# Substitutions in a minibinder for ribonuclease H

The target is ribonuclease H from Ferrovum.

Target sequence: MTIKIYVDGACIGNPGPGGWGVYIPSLDPPLELYGSEPRSTNNRMEMQAAIEALRAMPDGADILILSDSKLLVKGMNEWMLGWINNGRLLPNSSNPVANVDLWKILLDESACRTVRWKWVKGHSGIHGNEVADRLANKGCKESGRTSQGNRGQTRQRKTIQWSKAI

Starting minibinder: EPDVGLVTEEEQERAAETLTFTDEQKVRQIEMAADLIERRVNDPAASREETLVLIRAAMLVARNNIEDGLLAARPSYERLQRLLAQAQ

Computed backbone of the complex, before any changes:
């Protein structure tokens, strides 16, 4: 059975305080995760949300990641092969891809699962995307309030534990 | 298509809005990845762990394209499956 997972990232300023959100509606109760980074970018938070979504799933899971980030979806579906073919993911590349650290983690987490990536239009009434967006913004706002070394905290869930109200 | 770098975040953001690979380009990229990976599998100096990461990444992309209707990628996907078995 394919598990649909909505992911979203947010950032106040670019770079600035960042947040990520993960929503898995098919679980009972639905799973809601979010976290923050004190200084990040929109694109890094989109990628981090997907990493956290994958990490929340067991090895061997069949997963569909739904994201409103064309960069994330096209990177995983289309651009990755060009980066592979031109050595841009290797440690010694003279011109590595931006955010190569997160692209590699995405590959590692995807490798032990069956993962597909689908783009959804943001802010268009898709409930799962709207939930993930609210979680990301919650993380983003908490990042600004919890600036004391959030670098070691990638998942801030003290106020969301399978929340019934979002 | 060696001129599509998409290395910087700015290039990626622009490409996300405008650039989409044709089916022929996607098939060629998968074929090139399979060629590269086969050379690595047969090269004793190549890192086995890096080669396995590349195989799984190429298989991920190829499978997703086949599921989206790009059936021409299936021979390369099956080749990558054989290379994975060989490299493990």

All structures and binding effects described here are computed predictions, and none is an experimental measurement.

## The binder's N-terminal loop and first helix

What happens with arginine in place of the binder's Glu13, which hydrogen-bonds to the target's Asn43?

The substitution is predicted to be tolerated, and the starting design remains the incumbent, the best so far and the basis for each new candidate. Arg13 finds no stable partner, which suggests that the glutamate's hydrogen bond contributes little.

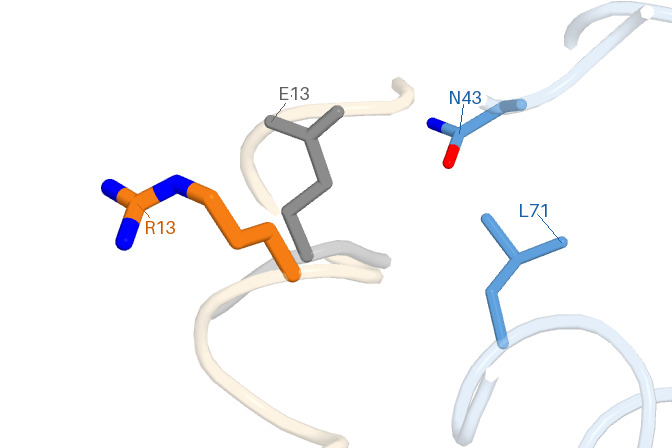
Arginine in place of Glu13 near the target's Asn43 and Leu71, with the old side chain gray, the new one orange and target residues blue. Throughout, dashed lines are the polar contacts of just the one model drawn; the discussion ignores those that don't recur across predictions.

The binder's Leu6 rests against the target's Trp79, and its backbone hydrogen-bonds to the target's Trp83. What does isoleucine do in its place?

It is predicted to be harmless, and the incumbent stays. Ile6 keeps both interactions, as might be expected of a hydrophobic side chain of the same size.

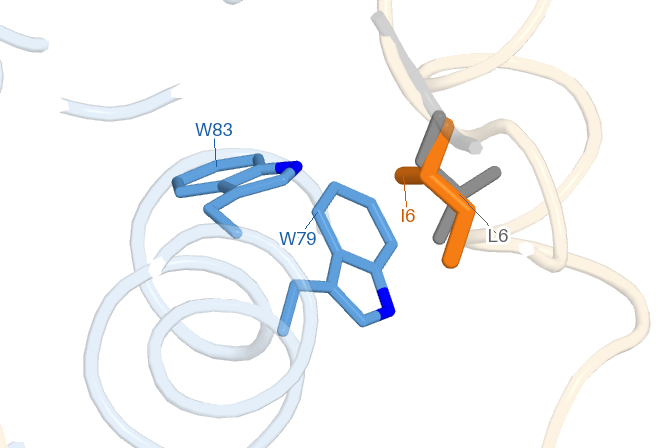
Isoleucine in place of Leu6, with the target's Trp79 and Trp83.

What about glycine in place of the binder's Glu13, the hydrogen-bond partner of the target's Asn43?

Predicted binding is about the same, so glutamate stays. Gly13 makes no lasting contact. Since both a long cation and no side chain at all are accepted, this position probably carries little of the interface.

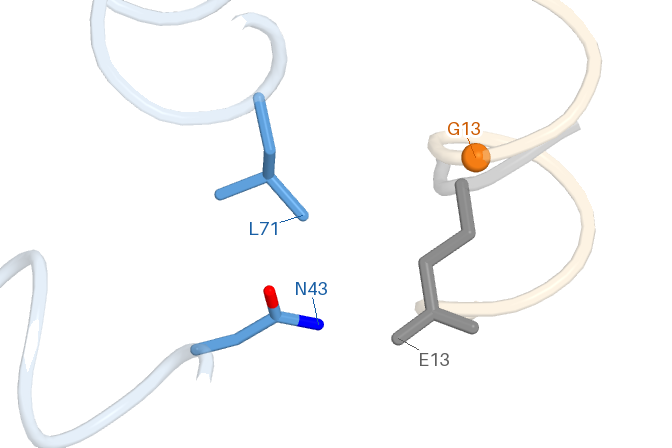
Glycine in place of Glu13, with the target's Asn43 and Leu71.

How does a candidate fare with glutamate in place of both Gly5 and Val7? Gly5 grazes the target's Trp83 and Arg88, while Val7 lies against the target's Arg88 and Asn95 and shares a backbone hydrogen bond with its Ala98.

The pair is predicted to be tolerated, without displacing the incumbent. Glu5 has no regular partner, Glu7 only brushes Arg88, and the binder's Leu6 loses its hold on both tryptophans. That so much can go suggests that this loop is a weak anchor.

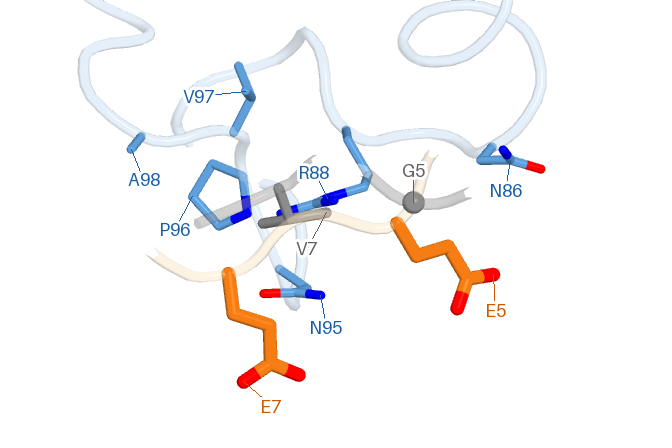
Glutamates in place of Gly5 and Val7, with the target's Arg88, Asn95, Ala98 and their neighbors.

What follows from tyrosine in place of Leu6, which contacts the target's Trp79 and Trp83, together with threonine in place of Met32, which scarcely reaches the target's Asn85?

This candidate is predicted to bind worse and is set aside. Tyr6 preserves the leucine's contacts and Thr32 settles against Asn85, so the contacts do not explain the loss, and neither substitution can be singled out.

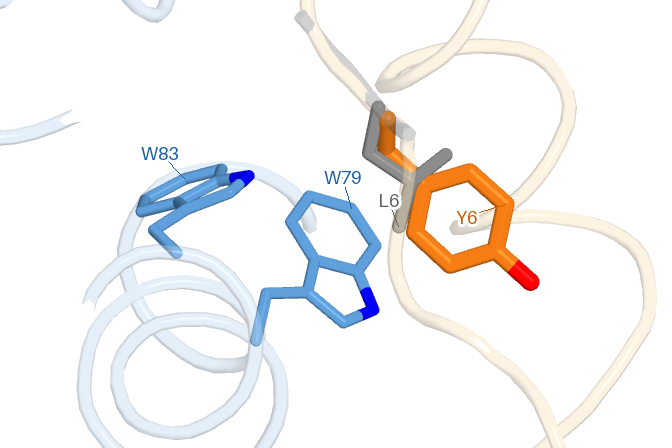
Tyrosine in place of Leu6, with the target's Trp79 and Trp83.

## Around the target's Lys70, Lys74 and Trp79

The binder's Leu19 hydrogen-bonds through its backbone to the target's Lys74. What is the effect of arginine in its place?

The substitution is predicted to be harmless, and the incumbent is unchanged. Arg19 makes the same bond, presumably because a backbone interaction asks little of the side chain.

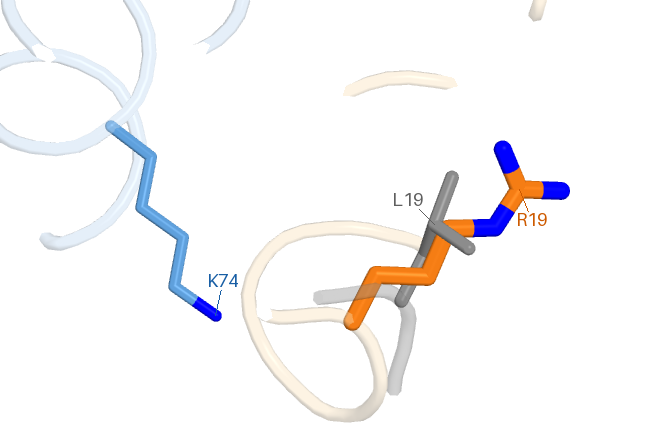
Arginine in place of Leu19, with the target's Lys74.

What if arginine takes the place of Glu17, which forms a salt bridge with the target's Lys70, and glycine that of third-helix Ala58, which lightly touches the target's Leu81 and Ile84?

Together they are predicted to be tolerated, though neither is carried forward. Arg17 has no persistent contact, and Gly58 stays as marginal as the alanine. The salt bridge appears dispensable, perhaps because water competes well for exposed charges.

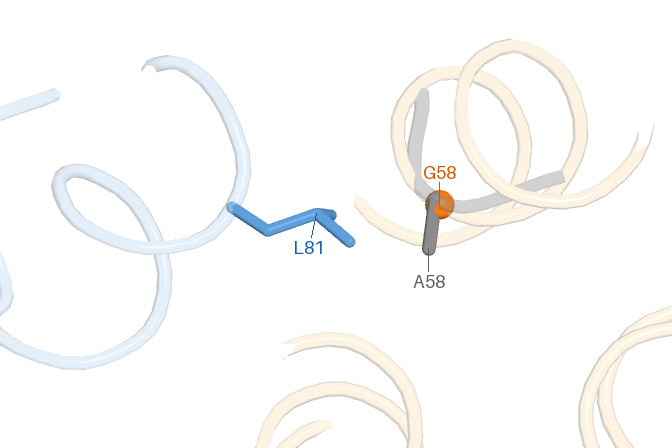
Glycine in place of Ala58, with the target's Leu81.

How does isoleucine in place of Leu6, beside the target's Trp79 and Trp83, combine with arginine in place of Lys26, a second-helix residue with no stable target contact?

Predicted binding hardly moves, and the incumbent stays. Ile6 again keeps the leucine's contacts, while Arg26 reaches the target's Glu78 and forms a salt bridge. Because isoleucine alone is also neutral, the new charge pair seems to add little.

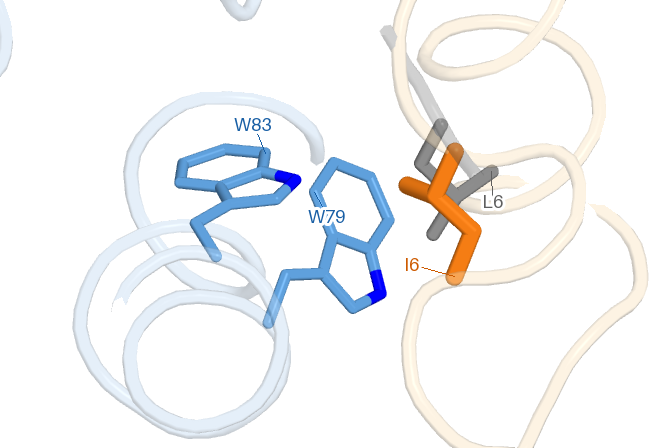
Isoleucine in place of Leu6, shown beside the target's Trp79 and Trp83.

The binder's Ala16 nestles against the target's Lys70 and Trp79, with a backbone hydrogen bond to its Lys74, while the binder's Thr20 skims the target's Lys74 and Glu78. What comes of tryptophan in place of Ala16 and lysine in place of Thr20?

These substitutions are predicted to be damaging and are dropped. The binder shifts on the target: Trp16 touches only Trp79, Lys20 has no steady partner, and the binder's Leu6 comes away from Trp79 and Trp83. The large indole ring may not fit where alanine sits, although the lysine could share the blame.

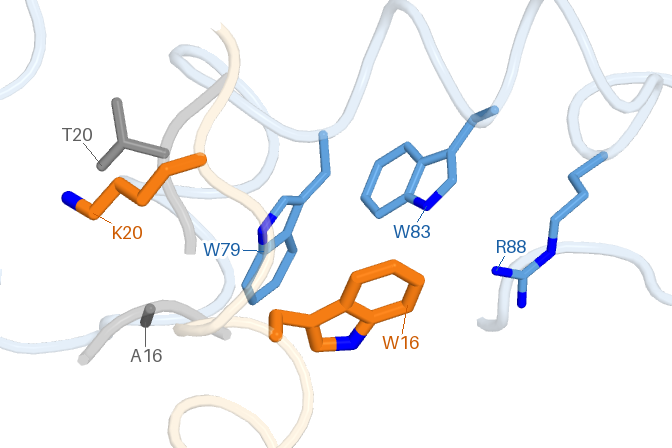
Tryptophan in place of Ala16 and lysine in place of Thr20, with the old binder laid onto the new pose and the target's Trp79, Trp83 and Arg88.

What about threonine in place of Val4, which has no regular target contact, along with tyrosine in place of Ala15, which sits against the target's Trp79?

The combination is predicted to strengthen binding, and this candidate becomes the incumbent. Thr4 still lacks a partner, and Tyr15 only grazes Trp79. Elsewhere the binder's Glu17 and Leu36 gain packing against the target's Lys70 and Asn85, respectively, but other contacts vanish. The contacts offer no clear explanation, and the credit belongs to the pair.

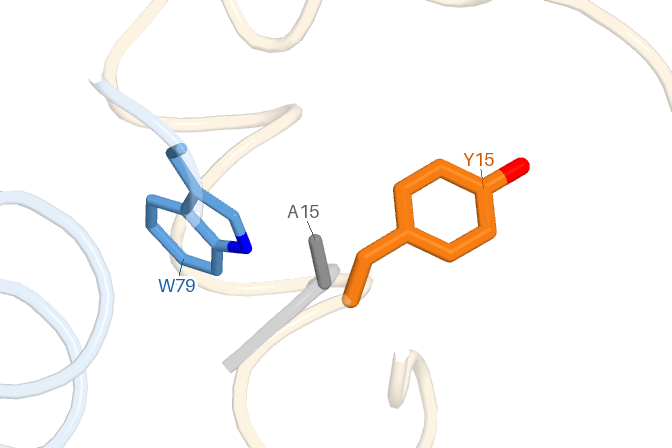
Tyrosine in place of Ala15, with the target's Trp79.

## The target's helix from Trp79 to Asn85

The backbone of the binder's Ala33 hydrogen-bonds to the target's Asn85, and the binder's Arg56 just reaches the target's Ala111. How do valine in place of Ala33 and asparagine in place of Arg56 fare?

They are predicted to be harmful, so the incumbent stands. Val33 keeps the bond and presses on the target's Leu81, Ile84 and Asn85, while Asn56 loses touch with the target. The binder's Ala57 also parts from Ile84. Valine may crowd the helices, though its effect cannot be separated from the asparagine's.

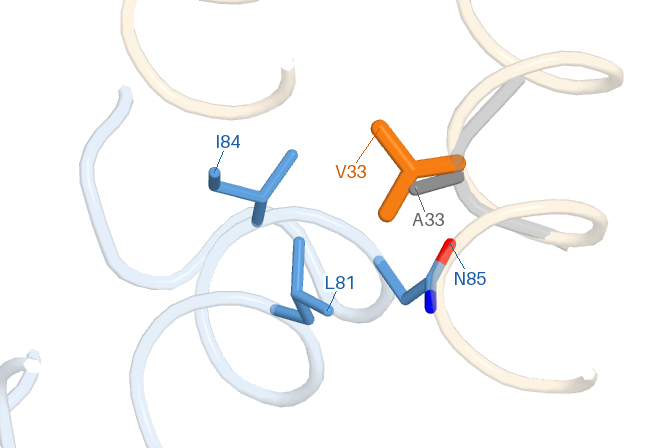
Valine in place of Ala33, with the target's Leu81, Ile84 and Asn85.

What results from phenylalanine in place of Leu6, next to the target's Trp79 and Trp83, plus glutamine in place of Leu36, which leans on the target's Asn85?

The candidate is predicted to bind worse and is not kept. Phe6 retains the leucine's contacts, and Gln36 trades packing for hydrogen bonds to the backbone of the target's Ile84 and Asn85. Both candidates with an aromatic ring at position 6 lose ground, hinting that bulk is unwelcome there, but each carries a second substitution.

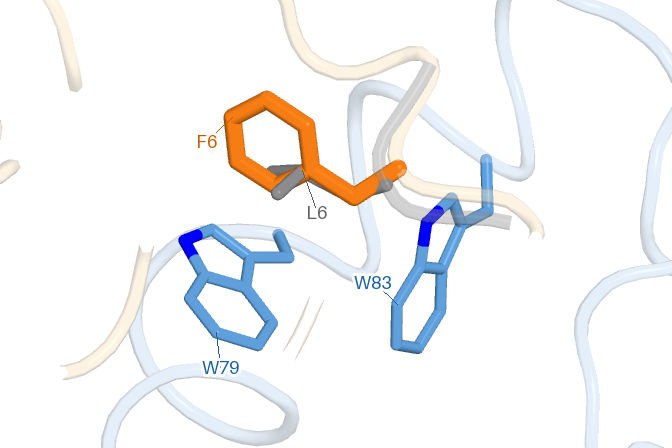
Phenylalanine in place of Leu6, with the target's Trp79 and Trp83.

## The binder's third helix and its neighbors

What happens with proline in place of Leu6, at the target's Trp79 and Trp83, and glutamine in place of Leu60, which rests on the target's Ser110?

The pair is predicted to be advantageous and joins Thr4 and Tyr15 in a new incumbent. Pro6 lies against both tryptophans and keeps the backbone bond to Trp83. Gln60 hydrogen-bonds to the backbone of the target's Ser110, Arg113 and Val115. Proline may stiffen the loop, and glutamine's amide may satisfy backbone groups that leucine cannot; either or both could account for the gain.

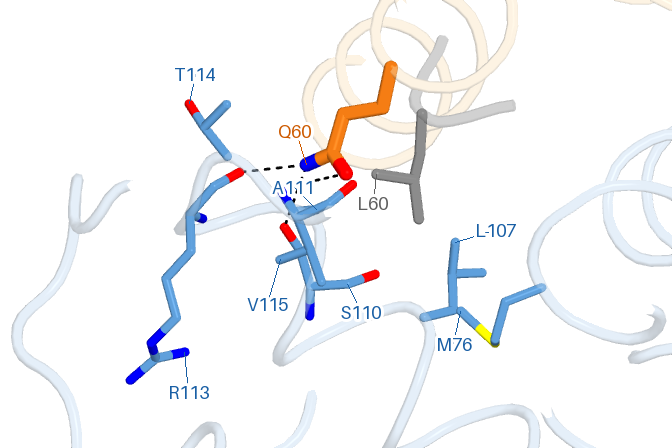
Glutamine in place of Leu60, with the target's Ser110, Arg113, Val115 and nearby residues.

The binder's Ala33 now touches the target's Leu81 as well as bonding to its Asn85, and the binder's Asn64 hydrogen-bonds to the backbone of the target's Val115. What do aspartate in place of Ala33 and glutamate in place of Asn64 do?

They are predicted to weaken binding severely, and the incumbent remains. No reliable bound arrangement emerges, so new contacts cannot be described. Aspartate might bury a charge beside Leu81 in a space that suits only a small residue, and glutamate lacks asparagine's hydrogen-bond donor. Either could be responsible.

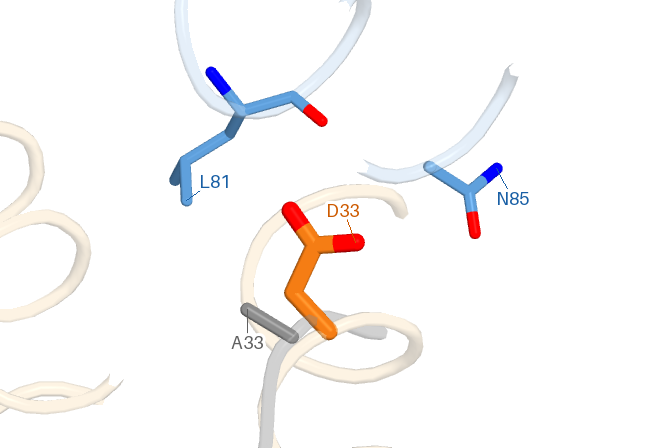
Aspartate in place of Ala33, with the target's Leu81 and Asn85.

What is the effect of tyrosine in place of the binder's Ala57, which makes only slight contact with the target's Leu107?

This substitution is predicted to be helpful, and the candidate takes over as incumbent. Tyr57 fits against the target's Met80, Leu81, Ile84 and Leu107 and hydrogen-bonds to the backbone of its Met76. As the sole substitution, it earns the credit. The ring probably fills a hydrophobic hollow that alanine leaves empty, while the hydroxyl finds a polar partner.

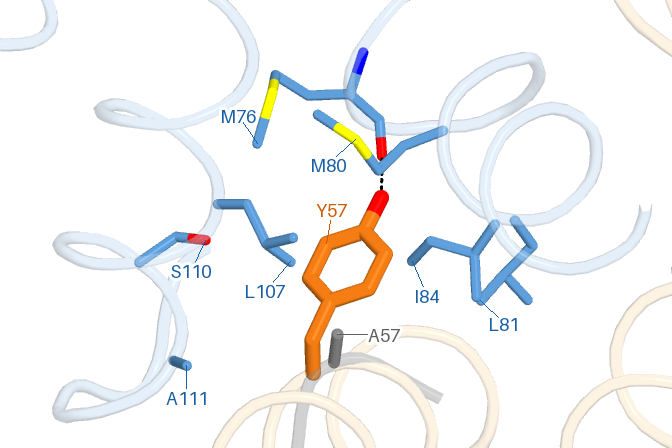
Tyrosine in place of Ala57, with the target's Met76, Met80, Leu81, Ile84 and Leu107.

## The binder's first and second helices

What about methionine in place of both Tyr15, which now lies against the target's Trp79, and Arg40, which brushes the target's Ala165 and Ile166?

The pair is predicted to be tolerated, and the incumbent keeps its place. Met15 only skims the target's Lys74 and Trp79, and Met40 has no lasting contact. An aromatic ring at position 15 therefore seems not to be essential.

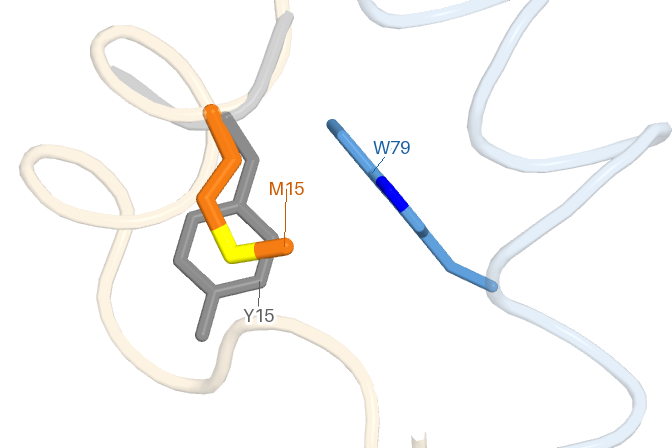
Methionine in place of Tyr15, with the target's Trp79.

## The whole interface

The best design carries Thr4, Pro6, Tyr15, Tyr57 and Gln60. It is predicted to bind far better than the starting design, with a confidently modelled interface.

Final sequence: EPDTGPVTEEEQERYAETLTFTDEQKVRQIEMAADLIERRVNDPAASREETLVLIRYAMQVARNNIEDGLLAARPSYERLQRLLAQAQ

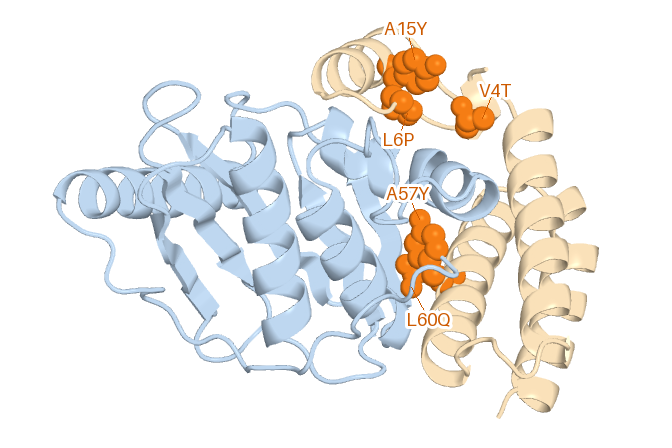
The final complex, with the target pale blue, the binder pale orange and the side chains that differ from the start as orange spheres.

What does this target want from a binder?

The predictions most clearly favor tyrosine at binder position 57, with its ring among the target's Met80, Leu81, Ile84 and Leu107 and a hydrogen bond to the backbone of the target's Met76. On evidence from paired substitutions, they also favor neutral amides at binder positions 60 and 64, facing the target's backbone from Ser110 to Val115, and a compact nonpolar residue such as proline at binder position 6, against the target's Trp79 and Trp83.

Small side chains look safest at binder positions 16 and 33, which sit close to the target's Trp79 and Asn85, respectively. Binder positions 13, 15, 17 and 19 appear permissive, and the salt bridges tested make little predicted difference. The predictions argue against bulk at 16 or 33, aromatic rings at 6 and, most strongly, acidic residues at 33 and 64 together, although each of these warnings comes from candidates with two substitutions.